Scientist: The target is a DUF2383 domain-containing protein from Cupriavidus. Its site is mostly helical, with leucines and a valine set among polar and charged residues, plus an aspartate on a loop. The binder is a nanobody, numbered sequentially along its chain rather than by an antibody scheme.

Target sequence: MLAALGDLAALCGQALEAASVSAADPQLRALLIHRANLQRRAAADLSQRAAGAPGAAPQGDGAAHRERPGDTPLQLACRRAGRSVAACGALLRGELDDPMLRPWLIRYYHEAADLLRVLEQLTREQYPATTRRSPSRPTVNRPLPHR

Starting nanobody: QVQLQESGGGLVQAGGSLRLSCAASGNVFSIYATGWYRQAPGKERELVASILRNGVLLYADSVKGRFTISRDNAKNTVYLQMNSLKPEDTAVYYCAAAAGKRSLSQLLRPKYYDYWGQGTQVTVSS

Here is the predicted structure of the unmutated complex.
């Protein structure tokens, strides 16, 4: 349960980092890298908390997780963030043995939900609703619209 | 066309809390995002937090987990709840609003905010 949430956080961080590589805007790239680092830190914290549990999963779960065909890194990050929100919510609805875990999970839940909303916004922007936006006026010999 | 009025700044000891308010008036229906920027002496103005019309929240790395941005649409007021304040949070805090649609990456930059308040001083002492 904690280990599964930790795996989702790690996978979300990987997708965020991949999305950052394709981001053209340096400030957007920095935002995505920052969110990737937050997810990786959360994954490490969850792994550390899960390591003391009986029946810990085998270490070295480094088998490459195969990317789904057709998903962009941003879409994949969005899906994984959604799964992290759902998994964290399920843990919060249950009983928790460690009283320090619940405040941590509440914080992570809100951070993951905020991340999800950011990723949904970016996905909407990546696929704009229409190409019928007012065209930029032509500029002399410019390779892209100037504004 | 949009006026912004900050309030709630002041002097507080480290570890303390403050709540900033930004009341908007004028053509408030044009506002796409409202946020908080801060500027310490000798530093560039930096994003603290922003809230988009559709509820998307942006936070600077340095304040995430300590600060919470929220909005009361009935009062056209955006709040910044600042907890666990540190001396490095000392700055003038500015409310800013973007009228009209902006991309998320544009909203990370102060130049894409059209309206600015006069600023409110927050001083965190040890």

How do the two meet?

Colleague: The structures and the changes in binding all come from computation, not measurement. In the nanobody's CDR3, L104 lies against target V118, Q121 and L122, and L108 against Q27 and L28. Binder S105 touches target D25, with which R109 forms a salt bridge. In CDR2, N54 hydrogen-bonds to target Q121, and V56 rests on R117, V118 and Q121. From the framework, D61 meets target H34, while K64 pairs with D114 but sits near the like-charged R35.

Scientist: Taking that as the working design, what do the binder substitutions V56→M and L104→D do?

Colleague: Computed binding goes down sharply. The mutant cannot be placed reliably on the target, so its contacts are unknown. Aspartate would bring a charge against the nonpolar target V118 and L122, a plausible cost, but the longer methionine may also contribute.

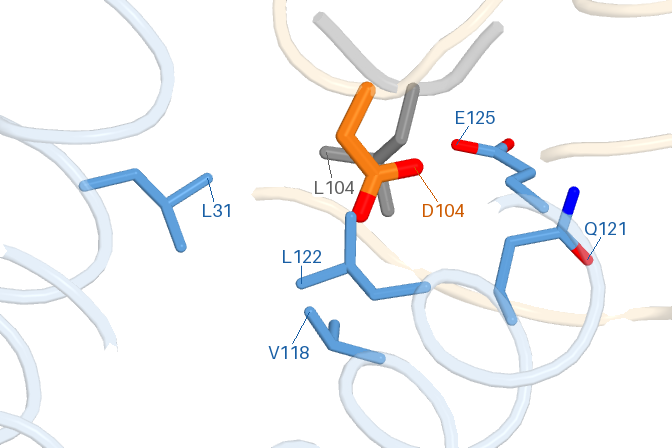
L104→D overlaid on the earlier pose, with the old side chain gray, the new one orange, and target residues including V118, Q121 and L122 blue. Each close-up shows one of several predicted models, with close polar atoms joined by dashes; the text follows the consensus of the predictions, so the two can differ.

Scientist: What about Y32→W in CDR1 with S105→P?

Colleague: Predicted binding is reduced. Binder Y32 only grazes target Q121 and S105 touches D25, while the mutant has no dependable pose. Tryptophan adds bulk and proline restricts the backbone of CDR3, and either could be responsible.

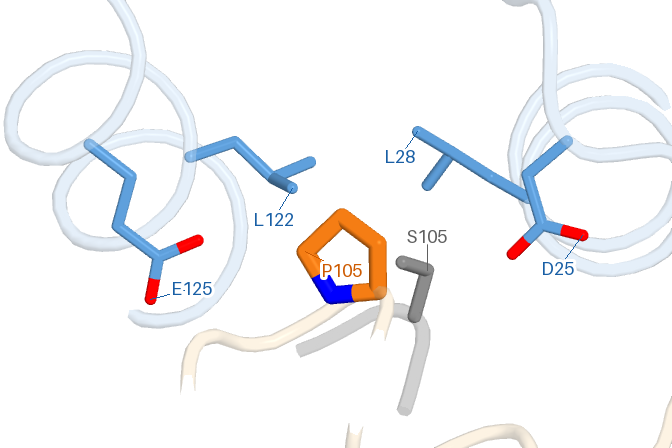
S105→P with target D25, L28, L122 and E125.

Scientist: And L108→S on its own?

Colleague: Predicted affinity decreases greatly. Leucine covers target Q27 and L28, and with serine the nanobody's position becomes uncertain. Since this is a single substitution, the loss belongs to position 108, probably because a small polar side chain cannot replace the hydrophobic contact with L28.

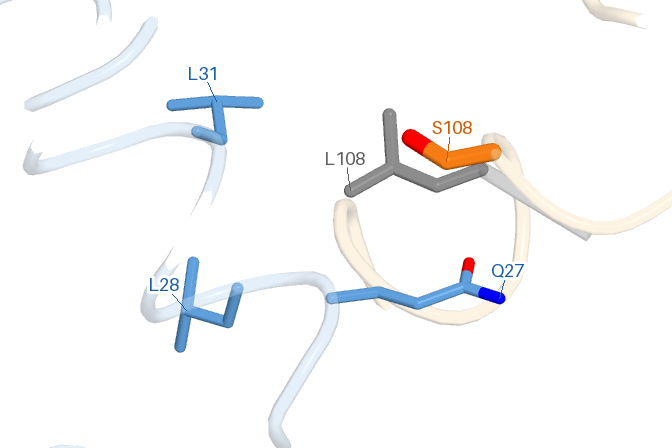
L108→S overlaid on the earlier pose, beside target Q27, L28 and L31.

Scientist: How does V56→E with L104→E fare?

Colleague: That mutant is expected to be a much weaker binder, and no clear binding arrangement emerges. Both original side chains lean on target V118. Burying glutamates there would mean stripping water from their charges, which likely hurts, though the two effects cannot be separated.

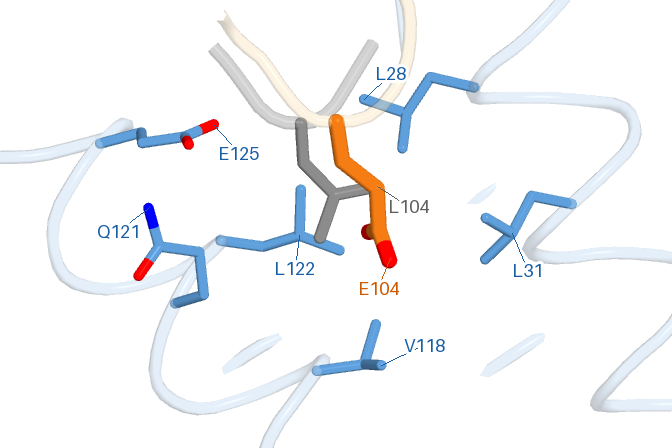
L104→E overlaid on the earlier pose, among target residues including V118, L122 and E125.

Scientist: What happens with S105→L?

Colleague: Computed binding goes down. Serine sits against target D25, whereas the leucine mutant has no trustworthy placement. My inference is that a larger, wholly nonpolar side chain is a poor neighbour for that aspartate.

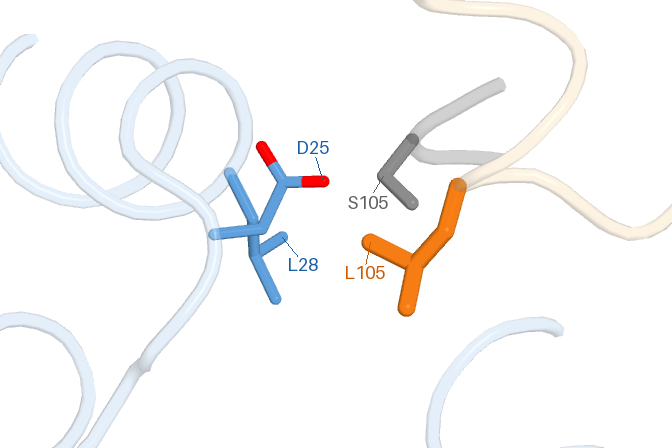
S105→L with target D25 and L28.

Scientist: Suppose CDR2 takes G55→W and V56→Y together?

Colleague: Predicted binding is greatly reduced. Binder G55 just brushes target R117, and V56 fits against the helix bearing R117, V118 and Q121. The new contacts cannot be assigned. Two aromatic rings may crowd that helix, or the loop may need the flexibility of glycine.

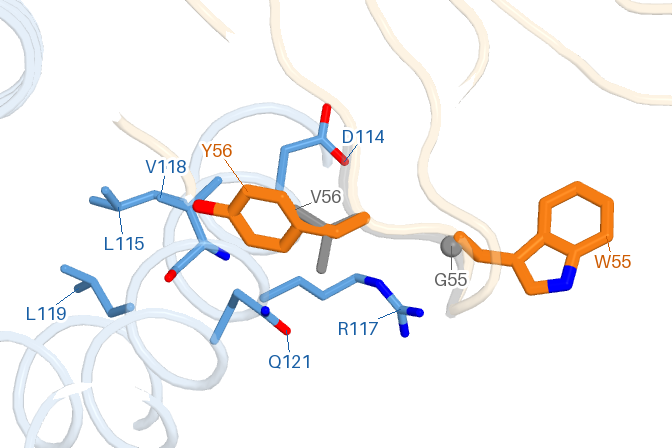
G55→W and V56→Y overlaid on the earlier pose, near target residues including R117, V118 and Q121.

Scientist: What does N54→Q do?

Colleague: Predicted affinity decreases. Asparagine and glutamine both hydrogen-bond to target Q121, so the contacts do not explain the difference. Keeping a hydrogen bond does not guarantee that two side chains are equivalent.

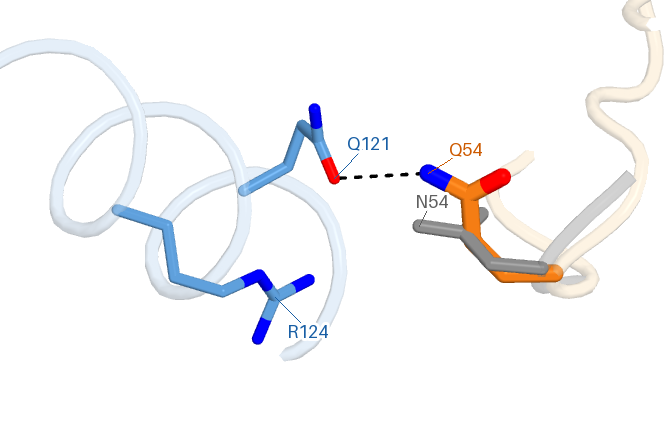
N54→Q with target Q121 and R124.

Scientist: And L57→P combined with R109→S?

Colleague: Computed binding goes down steeply, leaving no credible pose. Binder L57 has only glancing contact with target D114 and V118, but proline could distort the backbone next to V56. Serine also lacks the charge for the salt bridge between R109 and target D25. Either change might account for the drop.

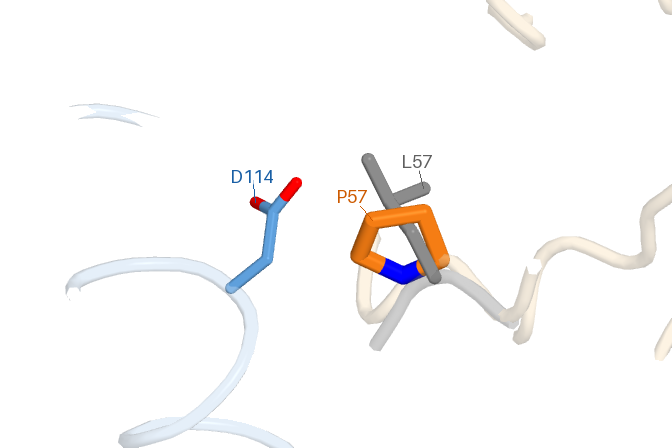
L57→P overlaid on the earlier pose, beside target D114.

Scientist: How about L57→Y with S103→N?

Colleague: This is expected to be a far weaker binder. Both original residues lie at the fringe of the interface, L57 by target D114 and V118, and S103 of CDR3 by E125. The mutant's placement is unresolved, and those light contacts do not explain so large a loss.

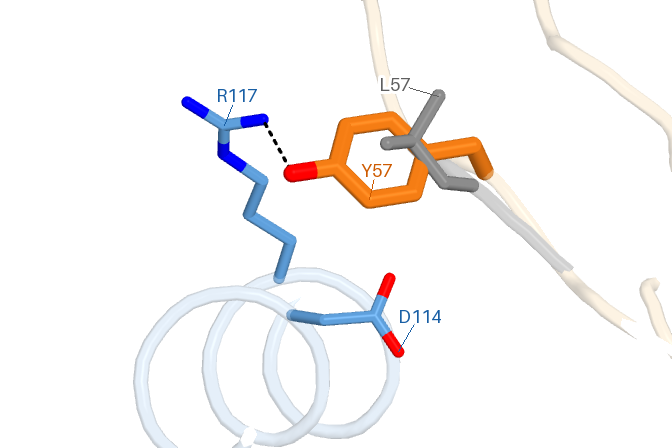
L57→Y with target D114 and R117.

Scientist: What comes of R109→Y?

Colleague: Predicted affinity increases greatly, and this mutant becomes the working design. Where arginine makes a salt bridge to target D25, tyrosine hydrogen-bonds to it and lies against both D25 and Q27. The ring seems to add a broad contact surface while still offering the aspartate a polar partner, which can be worth more than an exposed charge pair.

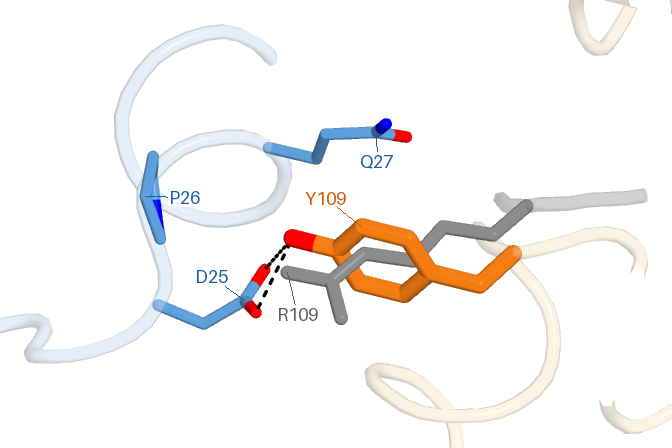
R109→Y with target D25, P26 and Q27.

Scientist: With Y109 in place, what does L108→F do?

Colleague: Predicted binding is sharply reduced. The fit of leucine against target Q27 and L28 gives way to an uncertain pose. Phenylalanine is hydrophobic too, so taken with the serine result, this suggests that the spot needs the size and shape of leucine as well as its nonpolar character.

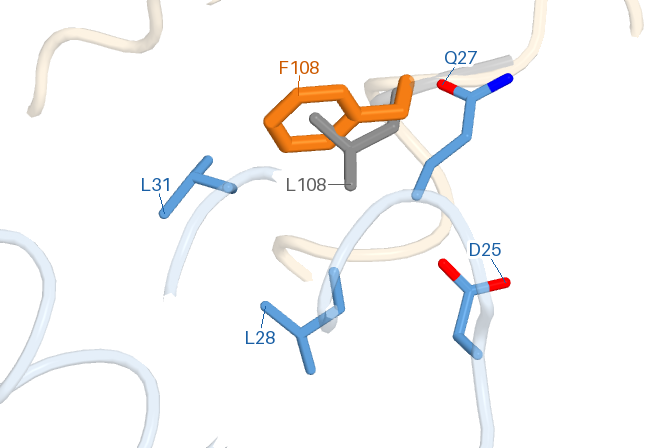
L108→F overlaid on the earlier pose, with target D25, Q27, L28 and L31.

Scientist: And K111→R in CDR3?

Colleague: Predicted binding is essentially unchanged. Neither side chain keeps up a contact with the target, and the positive charge is the same. The working design retains K111.

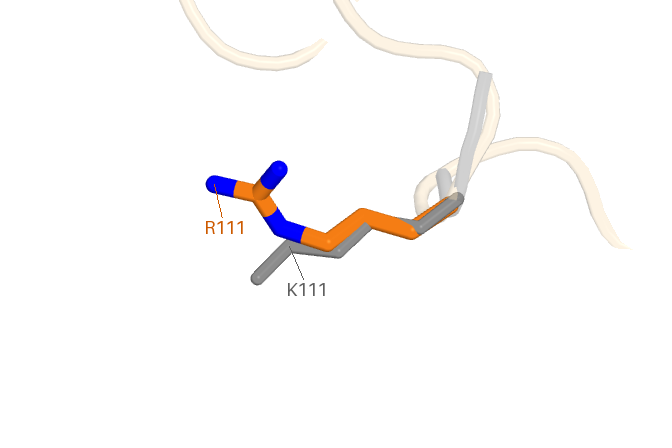
K111→R, with no target residue near enough to be drawn.

Scientist: What about F29→S in CDR1 together with S105→T?

Colleague: Computed binding goes up, and both substitutions join the working design. Position 29 makes no lasting target contact either way, and T105 meets target D25 as serine does. Threonine stays small and keeps a hydroxyl, which may suit that spot better than leucine or proline. Still, the contacts do not explain the gain, and neither substitution can take the credit alone.

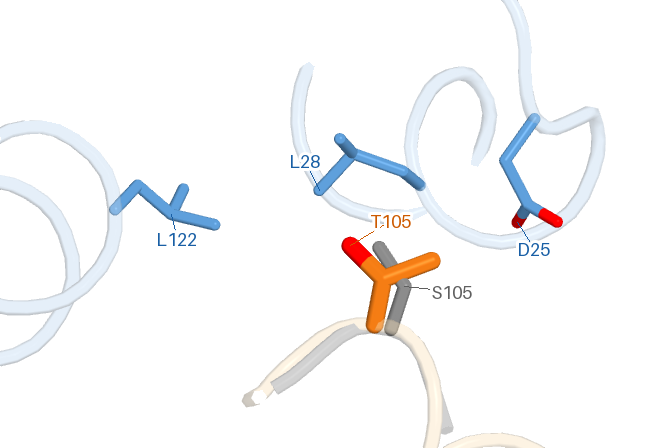
S105→T with target D25, L28 and L122.

Scientist: From there, how does L57→F with R102→K compare?

Colleague: Predicted affinity decreases by a large margin. Binder F57 skims target R117 as well as the D114 and V118 that leucine reaches, and position 102 of CDR3 stays in faint contact with E125. Such small differences offer no clear explanation. Proline, tyrosine and phenylalanine at 57 all accompany large losses, but always alongside another substitution.

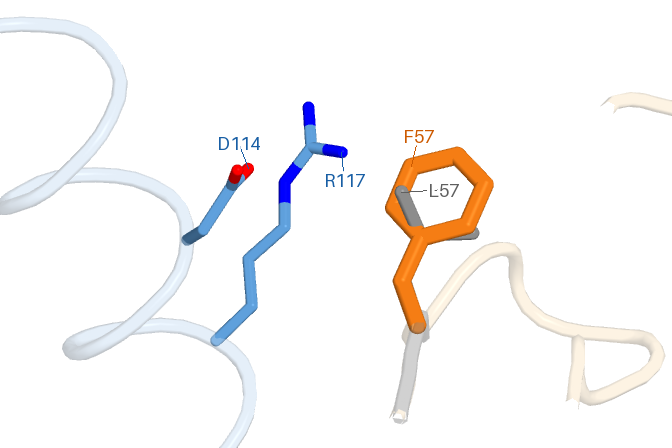
L57→F with target D114 and R117, the old binder overlaid on the new pose.

Scientist: What is the result of L104→V and Y109→G?

Colleague: The mutant is expected to be a much weaker binder. V104 keeps target Q121, L122 and the backbone hydrogen bond to E125, and now rests against E125 too, but it no longer reaches V118. Glycine gives up the ring's contacts and the hydrogen bond to target D25. New backbone hydrogen bonds from binder G109 and L108 to target Q27 apparently cannot make up for the combined losses.

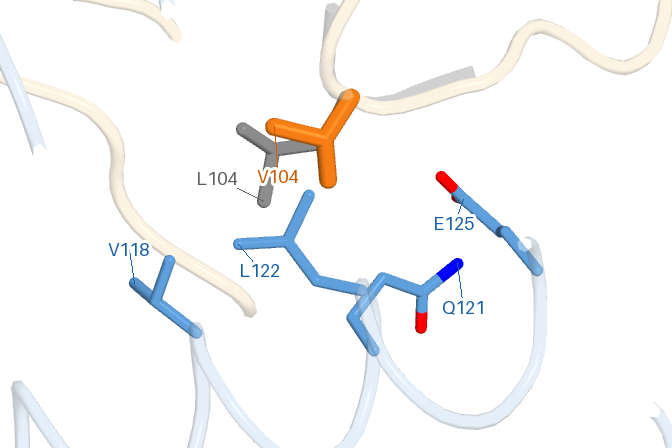
L104→V with target V118, Q121, L122 and E125.

Scientist: And S103→P with L104→A?

Colleague: Computed binding goes down a long way, and the pose is undetermined. Binder S103 only grazes target E125, while L104 spans V118, Q121 and L122. Alanine is probably too short to cover that patch, though the proline may share the blame.

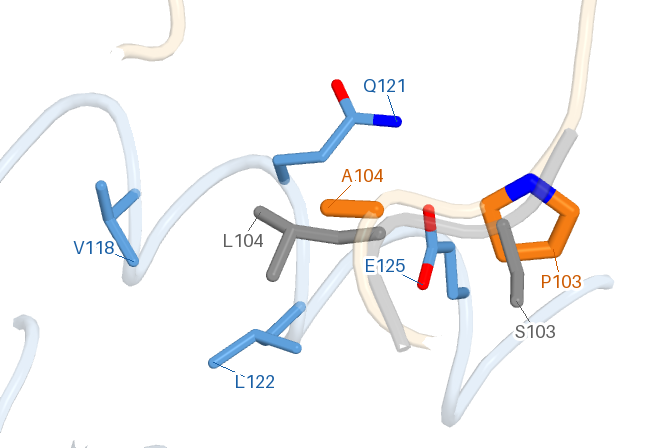
S103→P and L104→A overlaid on the earlier pose, with target V118, Q121, L122 and E125.

Scientist: What does S103→P do by itself?

Colleague: Predicted binding is reduced, though less than with the pair, which suggests that L104→A carries its own cost. Proline still brushes target E125, but its neighbours shift. Binder L104 loses target V118, and T105 trades D25 for L28. A peripheral residue can apparently matter through the shape it gives the loop.

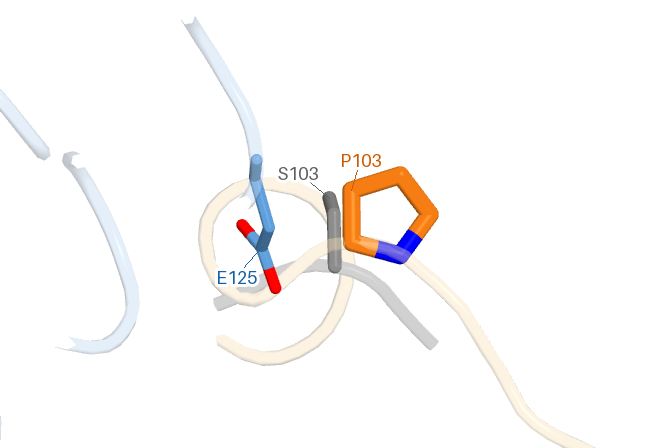
S103→P beside target E125.

Scientist: How about A99→S with Y109→R?

Colleague: Predicted affinity decreases steeply. Position 99 in CDR3 has no persistent target contact as either residue. Arginine at 109 touches target Q27, but loses tyrosine's hold on D25 without recovering the original salt bridge. That is the likelier cause, given the effect of R109→Y alone, although A99→S may contribute.

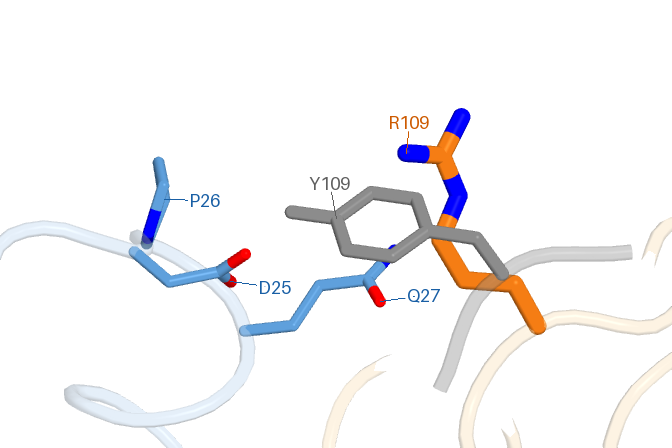
Y109→R with target D25, P26 and Q27.

Scientist: Which design comes out best overall?

Colleague: The one carrying F29→S, S105→T and R109→Y. It is expected to be a much stronger binder than the starting nanobody, and its interface is predicted with moderate confidence.

Final sequence: QVQLQESGGGLVQAGGSLRLSCAASGNVSSIYATGWYRQAPGKERELVASILRNGVLLYADSVKGRFTISRDNAKNTVYLQMNSLKPEDTAVYYCAAAAGKRSLTQLLYPKYYDYWGQGTQVTVSS

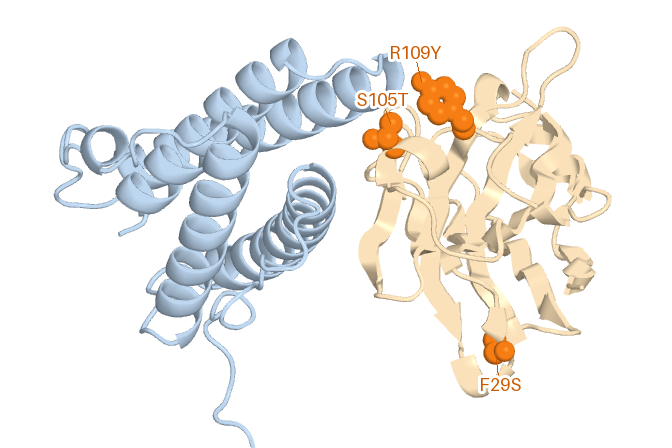
The whole final complex, with the target pale blue, the binder pale orange and the side chains that differ from the start as orange spheres.

Scientist: So what does this target want from a binder?

Colleague: The predictions favor a CDR3 that lays well-fitted leucines on the target's nonpolar patches, L104 on V118 and L122, and L108 on L28 and the adjacent Q27. They favor tyrosine at 109, the clearest single gain, to hydrogen-bond with target D25 and cover Q27. At 105 a small hydroxyl-bearing residue appears suitable, with threonine supported only in company with S29. In CDR2 they prefer asparagine to glutamine at 54, facing target Q121, and retain the compact V56 against R117 and V118. Framework D61 and K64 touch target H34 and L38 in the final design, but their importance is untested.

They argue against a small polar or aromatic residue at 108, leucine at 105, proline at 103, and giving up the tyrosine at 109. With less certainty, because the evidence comes from paired substitutions, they also disfavor acidic or shorter side chains at 104, bulk at 55, bulk or negative charge at 56, and proline or aromatic rings at 57.